Mutating a minibinder against the tellurite resistance protein TerB

The target was TerB from Hungatella, possibly a single domain of it.

Target sequence: MAVKDDYVMRMIKDMARVLARLILGKDDINYVLPEDEEFTVIDNLYKKLITMADAGQINEAENILLDELEDRSSEYFEMAASFYLHLNEYDDEFLDSHQYSREEINEGIEHLGKEFGVDLGGAEKWI

Starting binder sequence: SPELDMLYAELGELWRQPRHTRWDLIFAPEGEVEEREALKARIRELEAMIAETQERIAEVEAALQ

A model of the two together, with the target as the first chain:
Amino acid sequence: MAVKDDYVMRMIKDMARVLARLILGKDDINYVLPEDEEFTVIDNLYKKLITMADAGQINEAENILLDELEDRSSEYFEMAASFYLHLNEYDDEFLDSHQYSREEINEGIEHLGKEFGVDLGGAEKWI
Amino acid sequence: SPELDMLYAELGELWRQPRHTRWDLIFAPEGEVEEREALKARIRELEAMIAETQERIAEVEAALQ
């Protein structure tokens, strides 16, 4: 079903909130880069990934995220969810012009949940 | 340019495949060494195809300038 962009963007935010509650025991994803502290390995990776995505290298950034996901903690999960929420703030034109889509953000969040034991339902609901 | 439109469409479809294959690798059990190595090899093959398509796009775009 064709859903208006702001509606789909909100549904992705809701999916991330559900994951935060079920996986982290938190009300929301609230990962932020520190202002007055040294960056951790995860912080450095996040900064690299959002810098790449902002420059249009969205697929490349996601591939790096996924390559590092295999042996990661709940802290990595929260950073990864924040990465997809960052992508969700781009408009459809920016996503499409860089060979990506809102559907792929939805799939990423869904698969991230599955990796940590939460099945949010099929991506087909969000087409 | 019809050729350029087709190449960007191909590129978009090509990007979907290594993403899906990476998720398959993530979900593959750690003890399934042969399956995991086959998935890694498939990712490398797909990335080579993406690089080839990107190179072709660059060639077509340069020719249009």

All structures and binding outcomes here were computed rather than measured.

Step 1. Changing the binder's arginine 22 to glutamine was predicted to hurt binding severely. From the first helix, Arg22 had hydrogen-bonded to the target's Asn63, packed against Asn63, Leu66 and Asp67, and formed a salt bridge with Asp67. The variant could not be docked with confidence. Glutamine is shorter and uncharged, so losing the salt bridge was a plausible cause. The starting sequence remained the working design.

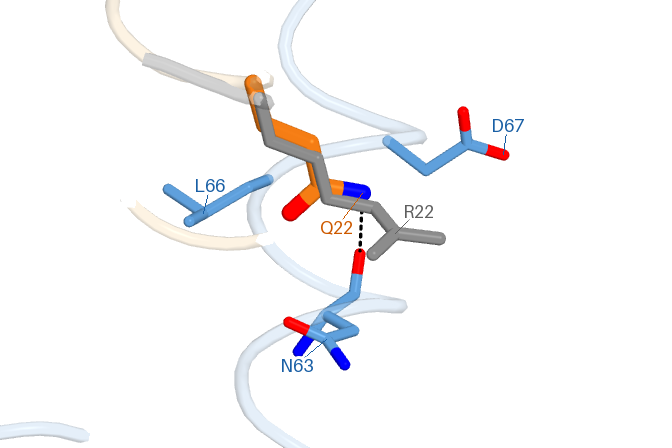
Arginine 22 to glutamine near Asn63, Leu66 and Asp67, with the old side chain gray, the new one orange and target residues blue. Throughout, dashed lines are the polar contacts of just the one model drawn; the description keeps to bonds found in a majority of the models.

Step 2. With lysine 40 changed to arginine, predicted binding appeared greatly enhanced. Lys40, in the second helix, had made no lasting target contact, whereas Arg40 formed a salt bridge with the target's Glu70. Both are positive, so arginine's longer reach and broader charged group probably mattered. Elsewhere, the binder's Leu25 met Glu70 and its Trp15 and Glu47 met Asn63, while its Trp23 left Leu69. This variant became the working design.

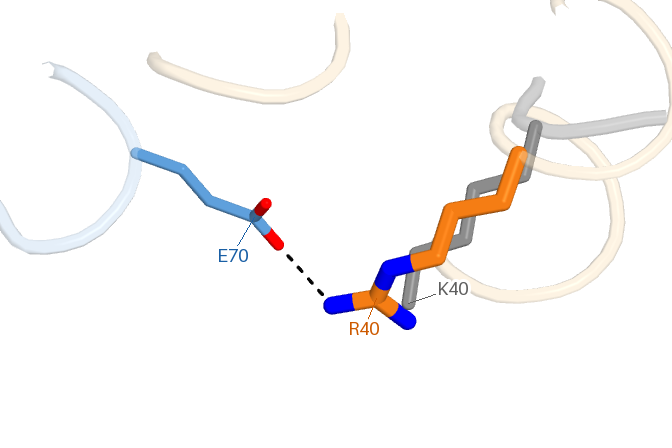
Lysine 40 to arginine, with the target's Glu70.

Step 3. Mutating glutamate 47 to arginine was expected to lower affinity sharply. This second-helix glutamate had hydrogen-bonded to the target's Asn63, and no reliable complex emerged without it. Arginine cannot accept that bond, and it may have put an unwelcome positive charge near the binder's Arg22. Glu47 was kept.

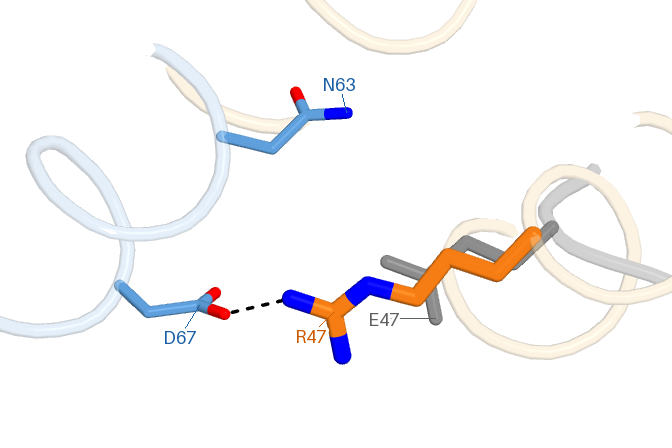
Glutamate 47 to arginine, with the target's Asn63 and Asp67.

Step 4. Phenylalanine 27 to leucine, together with glutamate 30 to lysine, left predicted affinity about level with the working design. Leu27, in the first helix, still packed against the target's Lys114 and Glu115 but lost His111. In the loop, Glu30 had lacked a stable partner, while Lys30 hydrogen-bonded to the backbone of the target's Glu70. The binder's Trp23 also reached Tyr84. Gains and losses may have cancelled, or all been small. Neither mutation was adopted here.

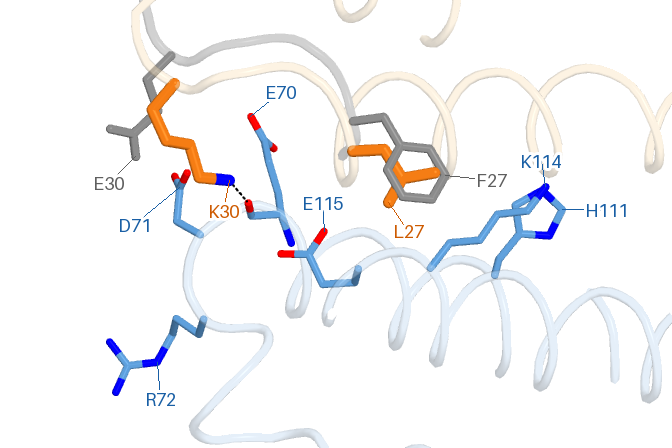
Phenylalanine 27 to leucine and glutamate 30 to lysine, with target residues including Glu70, His111, Lys114 and Glu115.

Step 5. With arginine 22 changed to tryptophan, the modelled interaction lost much of its strength. No dependable binding arrangement was found. Tryptophan offers ample packing surface but, like glutamine, no charge to pair with the target's Asp67, and its rigid rings may also have fitted poorly. Arg22 stayed.

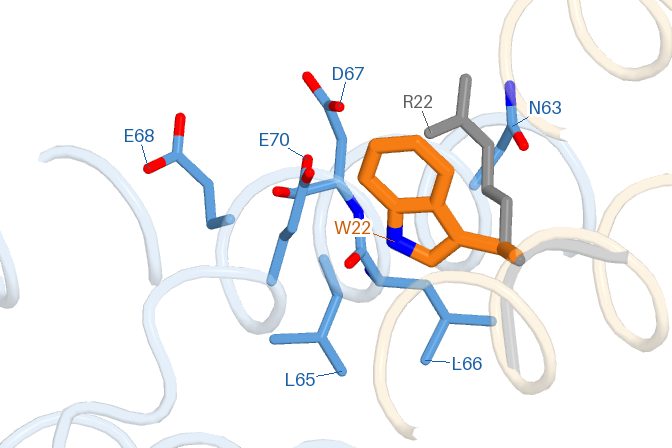
Arginine 22 to tryptophan, laid onto the earlier design's pose near the target's Asn63, Leu66 and Asp67.

Step 6. When isoleucine 26 was mutated to proline, predicted affinity moved steeply downward. Ile26 had rested against the target's Leu66, Leu69 and Glu115, and the variant had no convincing placement. Proline probably covered the two leucines less well and, lacking a backbone amide hydrogen, may have distorted the first helix. The mutation was discarded.

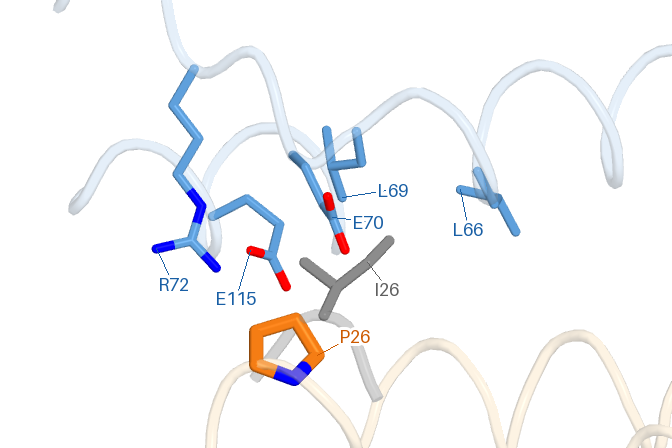
Isoleucine 26 to proline, with target residues including Leu66, Leu69 and Glu115.

Step 7. The glutamine 54 to glycine change was predicted to be roughly neutral for binding. It removed a hydrogen bond from the second helix to the target's Glu60, and the binder's Glu30 came close to the like-charged Asp71. The bond apparently contributed little, as is common where water can replace a polar partner. The working design kept Gln54.

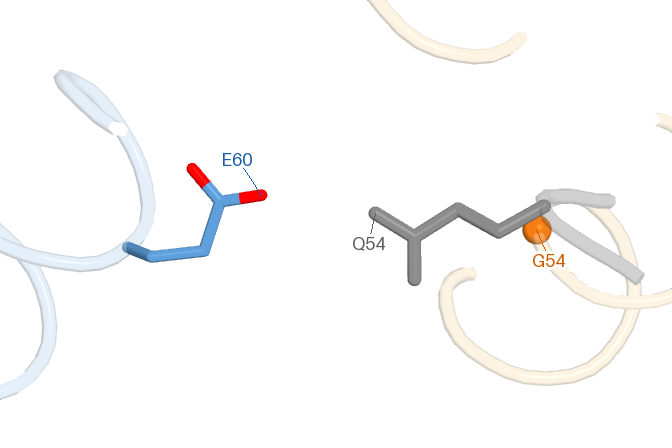
Glutamine 54 to glycine, with the target's Glu60.

Step 8. In the presence of glutamate 30 to lysine and threonine 53 to valine, modelled binding appeared enhanced. Lys30 again hydrogen-bonded to the backbone of the target's Glu70, replacing a negative charge with a positive one beside an acidic patch. Position 53, in the second helix, made no sustained target contact with either side chain, while the binder's Tyr8 gained packing against Gln99. Lys30 offered the more visible explanation, but neither mutation was tested alone. Both entered the working design.

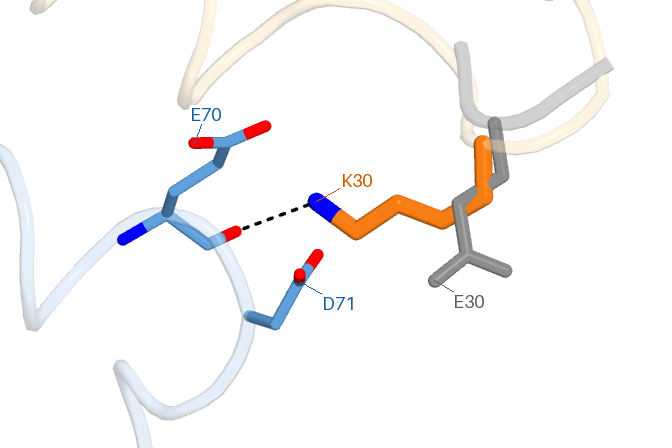
Glutamate 30 to lysine, with the target's Glu70 and Asp71.

Step 9. Arginine 19 to histidine, combined with arginine 22 to methionine, was expected to reduce affinity drastically. Arg19, in the first helix, had formed salt bridges with the target's Glu62 and Glu104, hydrogen-bonded to Asn59 and packed against Tyr100. Arg22 had paired with Asp67. Mostly neutral histidine and uncharged methionine were unlikely to replace those charge pairs, and no trustworthy complex was obtained. The loss could not be divided between the mutations, and both were dropped.

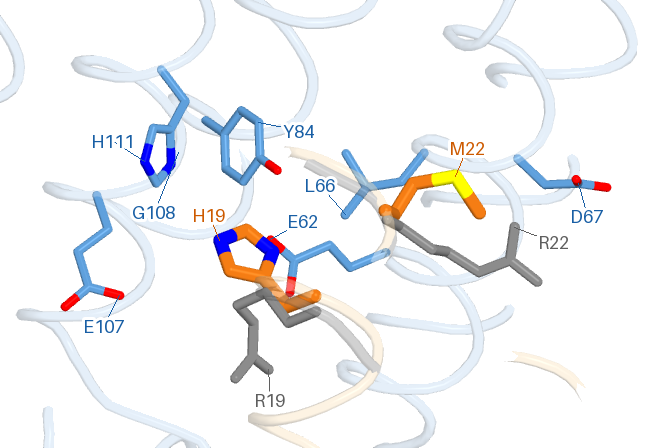
Arginine 19 to histidine and arginine 22 to methionine, laid onto the earlier design's pose near target residues including Glu62, Leu66 and Asp67.

Step 10. After tryptophan 23 to asparagine and glutamate 47 to asparagine, computed affinity was greatly diminished relative to the working design. Trp23, in the first helix, had covered the target's Leu66, His111 and Leu112, a largely nonpolar patch ill suited to small, polar asparagine. Glu47 had supplied its hydrogen bond to Asn63. The variant found no secure position on the target, and either mutation could have been responsible. Neither was kept.

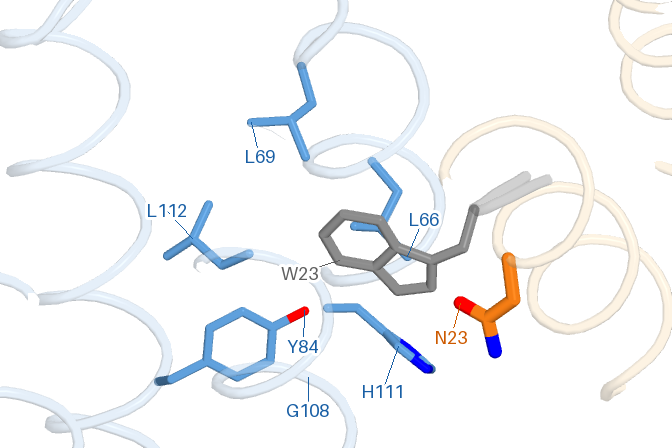
Tryptophan 23 to asparagine, with target residues including Leu66, His111 and Leu112.

Step 11. The variant carrying arginine 19 to tryptophan was predicted to interact far more weakly than the working design. Its placement was too uncertain to read new contacts. This single mutation showed that position 19 was sensitive in its own right, presumably because a bulky neutral ring could not pair with the target's Glu62 and Glu104. Arg19 was retained.

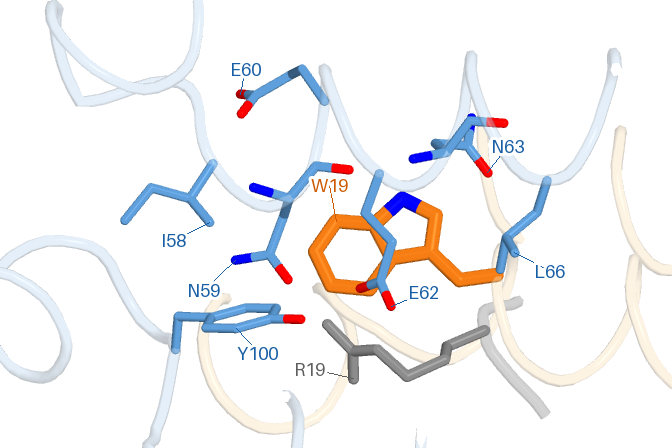
Arginine 19 to tryptophan, laid onto the earlier design's pose near target residues including Asn59, Glu62 and Tyr100.

Step 12. On changing proline 18 to leucine, predicted affinity moved upward. Pro18 had only grazed the target's Asn63, whereas Leu18 packed against it. The binder's Trp15 and Arg22 gave up their packing on Asn63, and its Arg16 lost a salt bridge to Glu104. Leucine's closer fit, perhaps with a more regular first helix, seemed to outweigh these losses. Leu18 joined the working design.

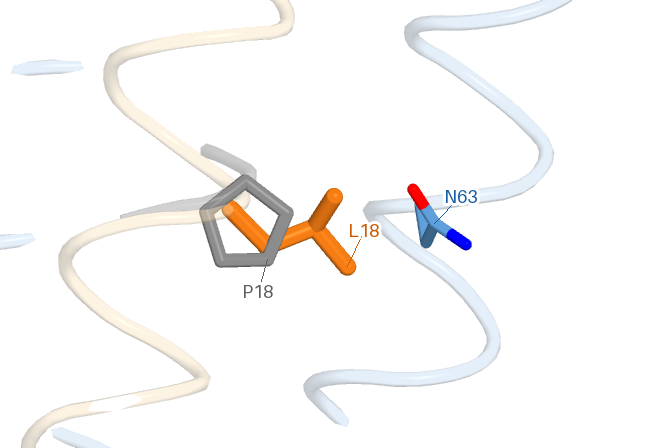
Proline 18 to leucine, with the target's Asn63.

Step 13. Arginine 22 to tyrosine, paired with phenylalanine 27 to leucine, was predicted to hurt binding. Tyr22 packed against the target's Asn63, Leu66 and Asp67 but made neither arginine's hydrogen bond nor its salt bridge. Leu27 kept all of phenylalanine's partners, and the binder's Trp23 gained Gly108. The lost polar bonds at position 22 were the likelier cause, although the pair alone could not establish this. Both mutations were set aside.

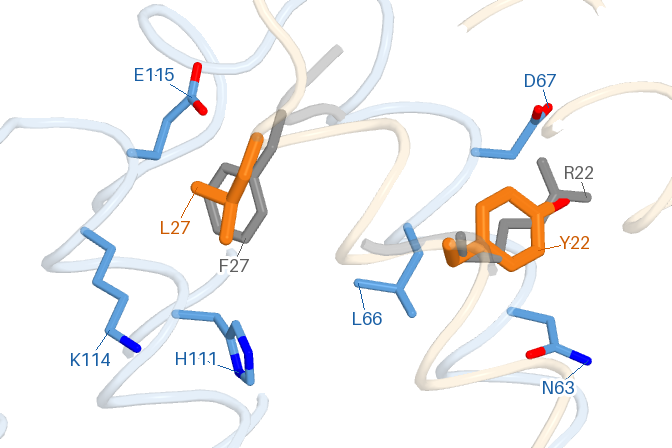
Arginine 22 to tyrosine and phenylalanine 27 to leucine, with the target's Asn63, Leu66, Asp67, His111, Lys114 and Glu115.

Step 14. With tryptophan 15 to asparagine and tryptophan 23 to threonine, predicted binding appeared severely diminished. Trp15 had lain against the target's Asn59 and Glu60, and Trp23 against Leu66, His111 and Leu112. No credible complex remained, probably because two small polar side chains could not replace so much packing surface on the first helix. Their separate effects were unresolved, and both tryptophans stayed.

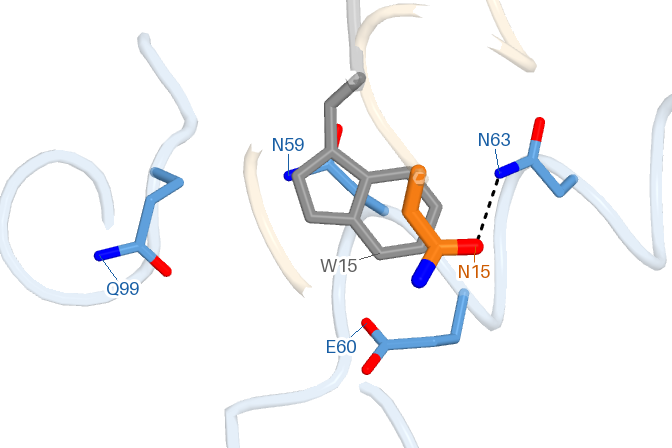
Tryptophan 15 to asparagine, with the target's Asn59, Glu60, Asn63 and Gln99.

Step 15. Phenylalanine 27 to leucine on its own was expected to leave affinity essentially intact. Leu27 held the target's Lys114 and Glu115 but lost His111, while the binder's Trp23 gained Gly108. An aromatic ring therefore seemed unnecessary here, which further implicated Tyr22 in step 13. The working design kept Phe27.

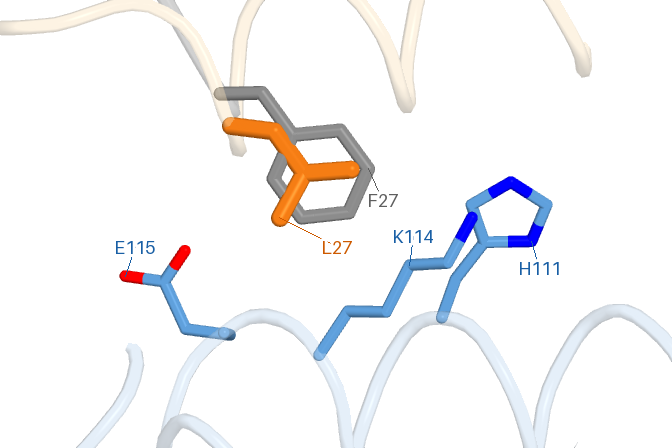
Phenylalanine 27 to leucine, with the target's His111, Lys114 and Glu115.

Step 16. With arginine 22 mutated to methionine, computed affinity fell below that of the working design. Met22 packed against the target's Asn63, Leu66 and Asp67 without the hydrogen bond or salt bridge. The binder's Trp23 gained Leu69, but its Leu18 lost Asn63, Leu25 lost Glu70, and Arg36 lost a salt bridge to Asp71. As with the other replacements here, the missing charge was the likely cause. Arg22 remained.

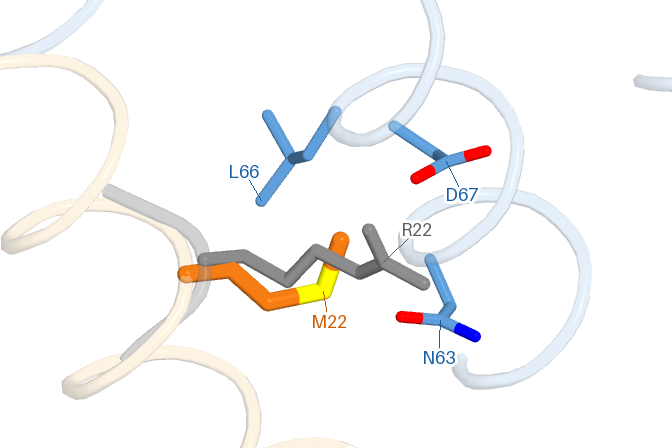
Arginine 22 to methionine, with the target's Asn63, Leu66 and Asp67.

The best design came from step 12 and carried proline 18 to leucine, glutamate 30 to lysine, lysine 40 to arginine and threonine 53 to valine. Its interface was modelled with confidence, and its predicted binding far exceeded that of the start.

Final sequence: SPELDMLYAELGELWRQLRHTRWDLIFAPKGEVEEREALRARIRELEAMIAEVQERIAEVEAALQ

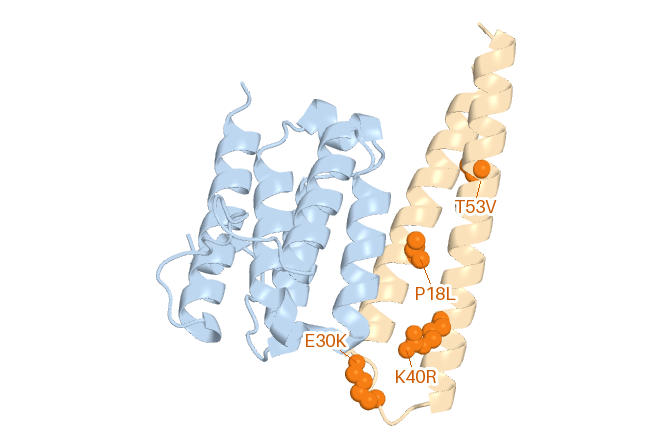
The final complex, with the target pale blue, the binder pale orange and the side chains that differ from the start as orange spheres.

The predictions favored positive side chains facing the target's acidic residues: Arg19 at Glu62 and Glu104, Arg22 at Asp67, and Arg40 at Glu70. The binder's Lys30 and Arg36 also formed salt bridges to that Glu70–Asp71 patch in the final model, though neither was tested alone. Nonpolar bulk was favored at the binder's Trp23 and Ile26, over the target's leucines, and possibly at Trp15, although the tryptophans were only mutated in pairs of changes. Beside the target's Asn63, the models preferred leucine at binder position 18 and glutamate at 47. Position 27 tolerated leucine, and the side chain at 54 seemed dispensable. The predictions argued against uncharged residues at 19 or 22, arginine at 47, proline at 18 or 26, and probably small polar replacements for the tryptophans.